Side-chain changes in a minibinder against SETD9

The target is human SET domain-containing protein 9 (SETD9).

Target sequence: MPGRLLRGLWQRWRRYKYRFVPWIALNLSHNPRTLRYVPEESKDKVISDEDVLGTLLKVFQALFLNDFNKQSEILSMLPESVKSKYQDLLAVEHQGVKLLENRHQQQSTFKPEEILYKTLGFSVAQATSSLISAGKGVFVTKGLVPKGAVVSMYPGTVYQKYEPIFFQSIGNPFIFRCLDGVLIDGNDKGISKVVYRSCNGRDRLGPLKMSDSTWLTSEIHNPLAVGQYVNNCSNDRAANVCYQEFDVPAVFPIELKQYLPNIAYSYDKQSPLRCVVLVALRDINQGEELFSNYYTIVS

Starting binder sequence: SKVRVTIEGSDSLKLREIIDRAMEIAEELGGPVWIEIRYSGDRIKIKITVEGLSEEDAKRLAEEIRKIAEELGVKVEVKIKPEK

Predicted structure:
């Protein structure tokens, strides 16, 4: 039966070569954002999954409520169990239409980074890195980030183990590899951008988006979704954040999924959606740039 | 107008070149772009859809893609569909 065994090995090699060969050959050369690999025995978790979830729900809820006038169309298409959570606010909005001429409706919309600050006590944004030749970086723009805080999210299309990523991997320094082999393509340009948008359009339920695509634009609605621009630490710049993997639970509120900066490549996947957050390793002061501890995998 | 491009082959570098050129042209024309890539054994099938183009721009995109595919020896099917 050697022909059957060799055929099976050849089929596995074909799937493997489309996933890894161009990544290995093309991504190691010249970019400090080369694909991250962490050994399976490494402990990356600083905080519990419950704390990550609680933080994301808190921020996403605040972003949703900040834009509540625009959310009523989305709520109208959702089950009553979801709409009942906002029943009092929907009633106030209906009466607020009568009161708009008298009052401060104009104070209902803040910039996303202001909502982040009001919610977590700090804000982050991308800007030119303090490292020469590193391009963009991520900075604490306001407030103080306490140790253990979720400060950012790694955006992008999520590929399960053995899913092909060949074209997306060519010359792409923004591929993040999770411990179990799940990949996140955080490139906001080229084929990666189009793939993400295509998956987002595929999964849309009418006006309800099942992921955030604004991280691909100049006008980001989820201010945490800048993690692909966090630079590696160095001898001169110690890491102040680490990556932490998080699976989105089935109970995640459907109306808040529009702020998740991740989307699965495969529509029919039964696995939970993988996200990656960045967690502060120490208190981080206003004006500091974020640096992570990841390294290039050579195999 | 909507342009649908279907590309199939086994030479991944030639296919990537067509994809890159199609996306570059679509970006210049301002049309939203959708892509689906499927792998089956040694065959790669790619579907690219560009929406929101004028009839003139759709014809130009289709012509450029057919030209590139011909130069590379890659089979391509390009359809232009009215959106309304």

Every structure and every effect on binding described here is a computed prediction, with nothing measured.

What does W34Y do to the starting binder? It is predicted to strengthen binding. On the binder's second strand, Tyr34 rests against the target's Ser198 just as Trp34 does, so the contacts do not explain the gain. This variant becomes the template, the best design so far, on which new mutations are made.

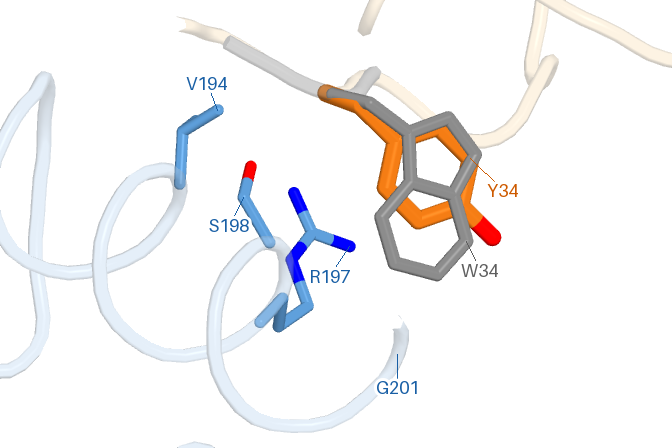
W34Y is shown with the old side chain in gray, the new one in orange, and the target's Val194, Arg197, Ser198 and Gly201 in blue. The close-ups each come from a single predicted structure, whose polar contacts are dashed; some don't hold up in repeat predictions, and the text doesn't count them.

How does the template respond to L13H/Y39V? Predicted affinity is far lower, and the pair is dropped. In the template, Leu13 on the first helix has no lasting contact with SETD9, while Tyr39 on the second strand lies against the target's Tyr18, Pro164 and Phe166. The variant has no reliable bound arrangement. Valine may be too short to reach those rings, though the histidine could also contribute.

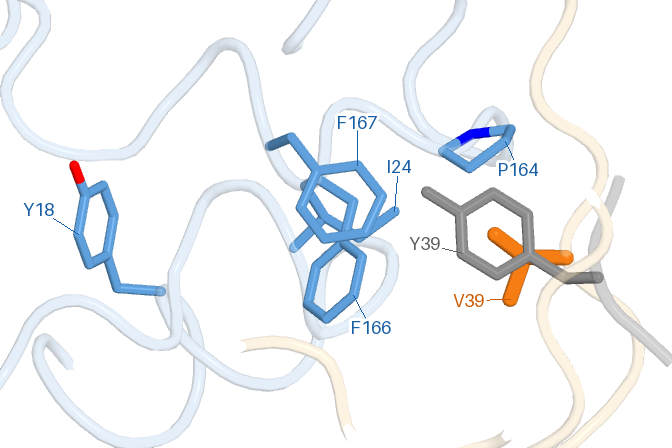
Y39V is shown with the target's Tyr18, Ile24, Pro164, Phe166 and Phe167.

What happens with P32E/I44W? The pair comes out far ahead in the prediction, and both mutations enter the template. On the binder's third strand, Ile44 touches the target's Tyr18 and Phe167, whereas Trp44 spans Pro164, Phe166 and Phe167. Binder position 32, on the second strand, makes no consistent contact before or after. The broad indole ring covering a hydrophobic patch is the likelier cause, but neither mutation is tested alone.

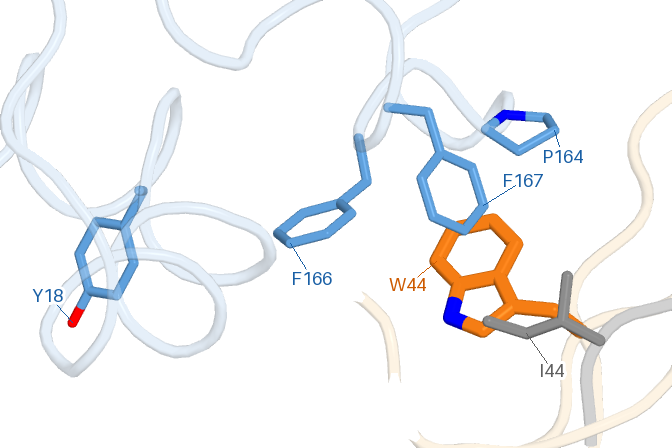
I44W is shown beside the target's Tyr18, Pro164, Phe166 and Phe167.

Does S12A/W44E help or hurt? It is expected to hurt, so the template stands. Ala12, on the binder's first helix, meets the target's Phe166 as serine does. Glu44 keeps the target's Phe167 but loses Pro164 and Phe166, suggesting that a charged carboxylate covers this nonpolar patch poorly. Among other shifts, the binder's Val33 loses its hold on the target's Val194 and Arg197, while the binder's Arg16 gains a hydrogen bond to the target backbone at Ile170.

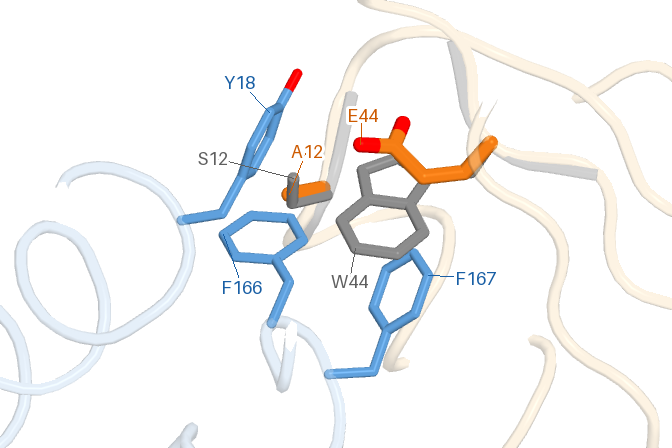
S12A/W44E is shown with the target's Tyr18, Phe166 and Phe167, the old binder overlaid on the new pose.

Where does R16M/M23D leave the design? It is much less likely to bind, by the model, and is set aside with no dependable docking. Both positions lie on the binder's first helix. In the template, Arg16 leans on the target's Phe167 and hydrogen-bonds to its backbone, while Met23 touches the target's Ile191 and Val194. A methionine side chain cannot donate that bond, and aspartate brings charge to a greasy surface, so either could be responsible.

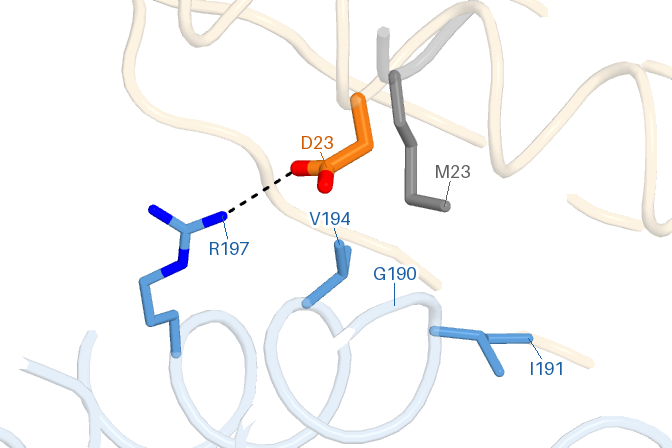
M23D is shown near the target's Gly190, Ile191, Val194 and Arg197.

What is the effect of I19R/W44I? It is predicted to weaken binding sharply, and neither mutation is kept. The template's Ile19, on the first helix, and Trp44 both touch the target's Phe167, but the variant cannot be placed with confidence. Putting a charge beside that ring while shrinking its hydrophobic cover plausibly spoils the fit, although this round cannot divide the blame.

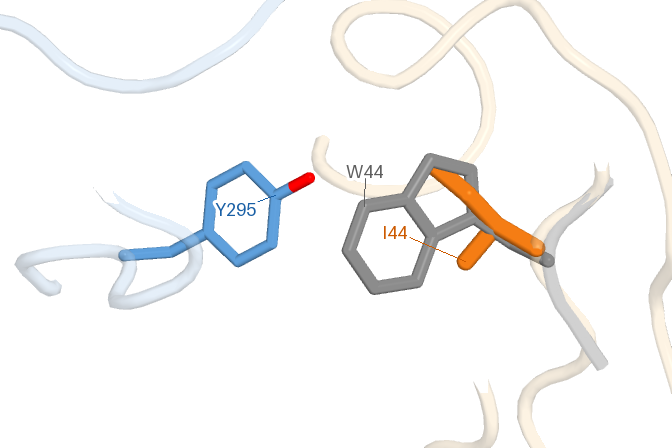
W44I is shown with the target's Tyr295, the old binder overlaid on the new pose.

How does I37S fare? It falls far behind in the prediction, and the template keeps Ile37. This second-strand residue presses its side chain against the target's Phe167 and forms a backbone hydrogen bond with the target's Tyr265. With serine, no convincing complex forms in the model. Serine could in principle make the same backbone bond, so the loss of nonpolar bulk is the probable cause.

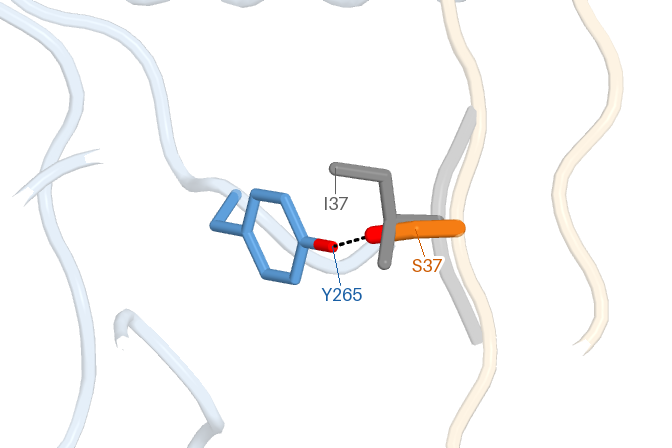
I37S is shown with the target's Tyr265, the old binder superimposed on the new pose.

What about R16M/M23E? Predicted affinity is far lower, the binder's placement is uncertain, and the template is unchanged. The pair removes the binder's Arg16, which bonds to the backbone of the target's Phe167, and puts an acid where Met23 meets the target's Ile191 and Val194. Glutamate's extra length over aspartate brings no rescue. Because R16M appears in both pairs, its own cost remains unknown.

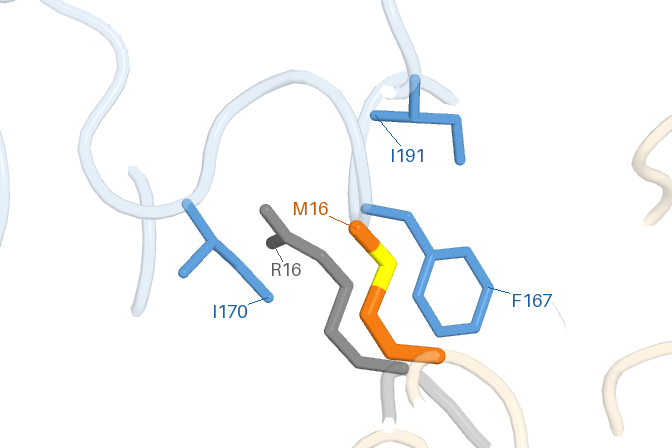
R16M is shown beside the target's Phe167, Ile170 and Ile191.

Which way does S12P/M23I move the prediction? It comes out ahead and becomes the template. Pro12 keeps serine's contact with the target's Phe166, and Ile23 adds the target's Gly190 to Ile191 and Val194. The binder's Arg16 gains a hydrogen bond to the target backbone at Ile170, and the binder's Glu27 forms a salt bridge with the target's Lys193. Meanwhile the binder's Ile37 and Trp44 lose the target's Tyr265 and Pro164, respectively. The helix may be settling more snugly, but neither mutation can be credited alone.

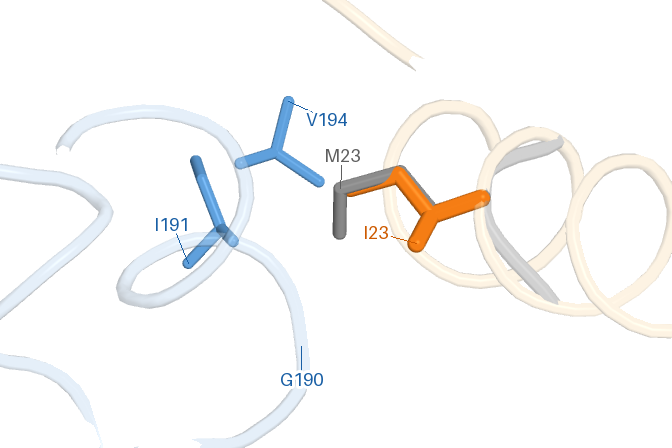
M23I is shown with the target's Gly190, Ile191 and Val194, the old binder overlaid on the new pose.

What does E32Y do? It is predicted to weaken binding, so Glu32 stays. In this template Glu32 lies against the target's Arg197, and tyrosine does too, but the binder's Tyr34 loses its contact with that arginine. An acid may suit the positive charge better than a second ring does. New interactions, including a salt bridge from the binder's Glu27 to the same arginine, apparently do not compensate.

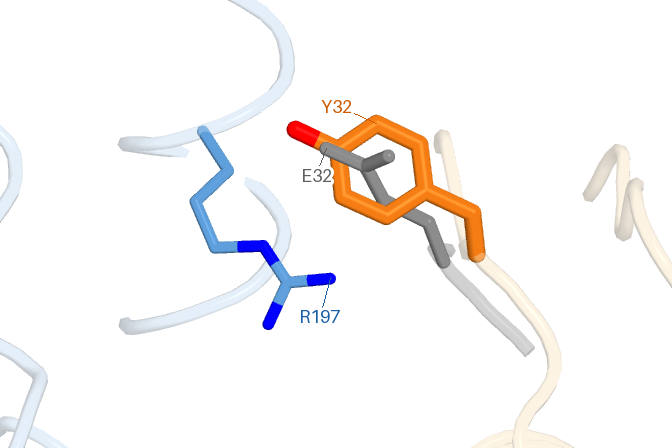
E32Y is shown next to the target's Arg197.

How does D42E compare with the template? Predicted affinity is about the same, and Asp42 is retained. In a binder loop, Asp42 forms a salt bridge with the target's Arg14, whereas the longer Glu42 touches and hydrogen-bonds to the target's Tyr16. A few contacts shift elsewhere too, and the exchanges seem to cancel out.

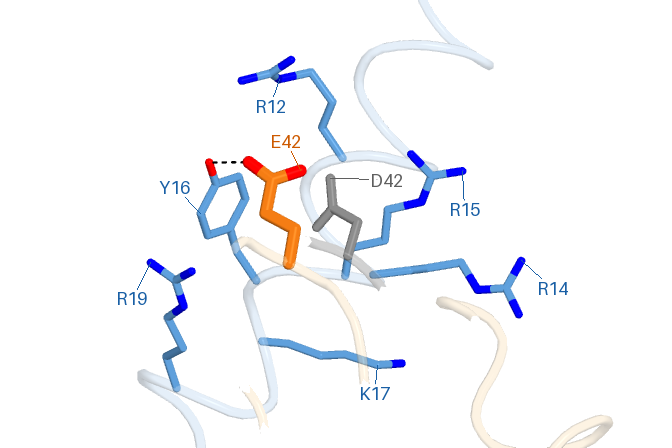
D42E is shown among the target's Arg12, Arg14, Arg15, Tyr16, Lys17 and Arg19.

What follows from P12S/I35K? The variant is far less likely to bind, by the model, and is discarded without a trustworthy pose. The template's Pro12 touches the target's Phe166, as serine does in earlier templates, so suspicion falls mainly on the lysine. Ile35, on the binder's second strand, nestles among the target's Ile191, Val194 and Val195 and makes a backbone hydrogen bond to Ser198. Burying a charge there would probably be costly.

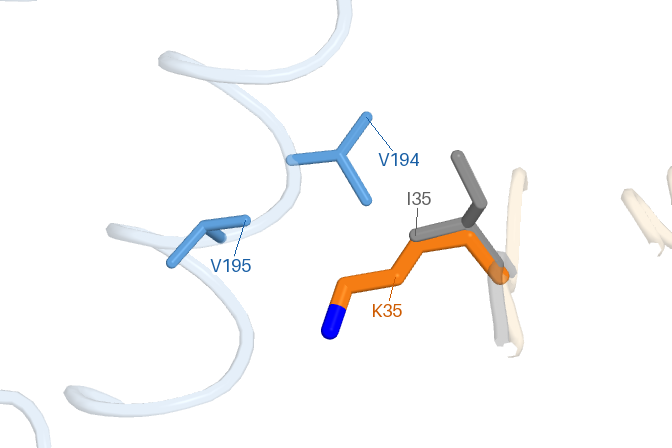
I35K is shown with the target's Val194 and Val195, the old binder superimposed on the new pose.

Does I23D raise or lower predicted affinity? It lowers it greatly, and Ile23 remains. Where isoleucine covers the target's Gly190, Ile191 and Val194, aspartate reaches only Val194. The binder's Arg16 also loses its bond to the target's Ile170, and the binder's Ile19 parts from the target's Phe167. This round isolates the acid at position 23, supporting the inference that the site needs a nonpolar side chain.

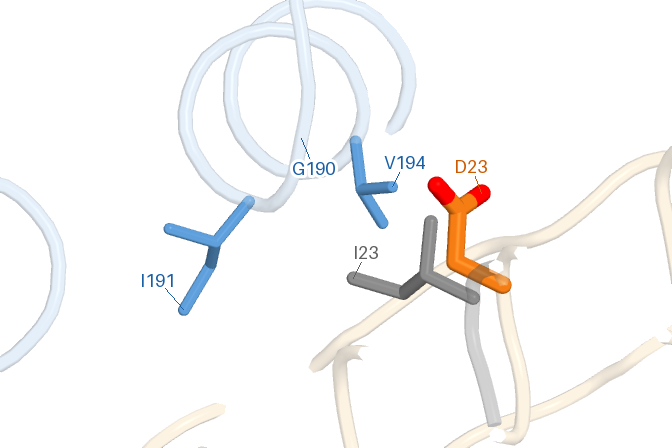
I23D is shown against the target's Gly190, Ile191 and Val194.

How does the design fare with P12F/W44F? The pair is expected to help slightly, and both mutations are kept. Pro12 touches only the target's Phe166, while Phe12 also reaches Tyr18, Phe167 and Ile170. Phe44 holds tryptophan's contacts with the target's Phe166 and Phe167 and adds Tyr18. The binder's Ile37 and Tyr39 now meet the target's Phe166 as well. A fuller aromatic cluster may explain the small gain, which cannot be assigned to either mutation.

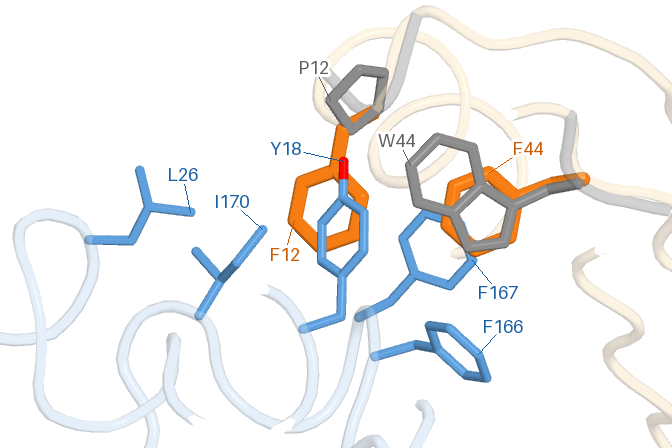
P12F/W44F is shown with the target's Tyr18, Leu26, Phe166, Phe167 and Ile170.

The best design overall carries S12F/M23I/P32E/W34Y/I44F relative to the start. It comes out far ahead of the starting binder in the prediction, and its interface is modelled with confidence.

Its sequence is: SKVRVTIEGSDFLKLREIIDRAIEIAEELGGEVYIEIRYSGDRFKIKITVEGLSEEDAKRLAEEIRKIAEELGVKVEVKIKPEK

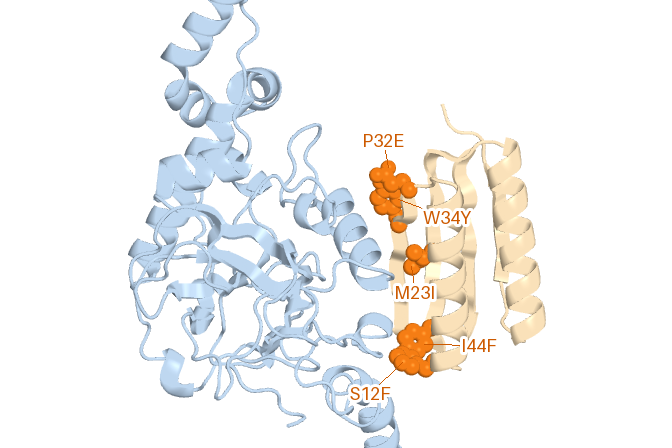
The whole complex is shown with the target in pale blue, the binder in pale orange, and side chains that differ from the start as orange spheres.

Against SETD9, the predictions favor nonpolar cover over two patches. Around the target's Phe166 and Phe167, with Tyr18 and Ile170 alongside, they favor aromatic rings at binder positions 12, 39 and 44, supported by Leu15, Ile19, Ile37 and Ile46. On the target's Ile191, Val194 and Val195, they favor aliphatic side chains such as the binder's Ile23 and Ile35, with the second strand making backbone hydrogen bonds to the target's Arg197 and Ser198. The need for hydrophobic bulk is clearest at positions 23 and 37, where single mutations test it.

At the edges, the predictions prefer tyrosine to tryptophan at binder position 34 and glutamate to tyrosine at 32, and they accept either acid at 42. The favored design also keeps Arg16 bonded to the target backbone and Glu27 paired with the target's Lys193. Avoid small side chains at 37 and 39 and charges at 19, 23, 35 and 44, since every variant with such a change, alone or paired, is predicted to bind more weakly.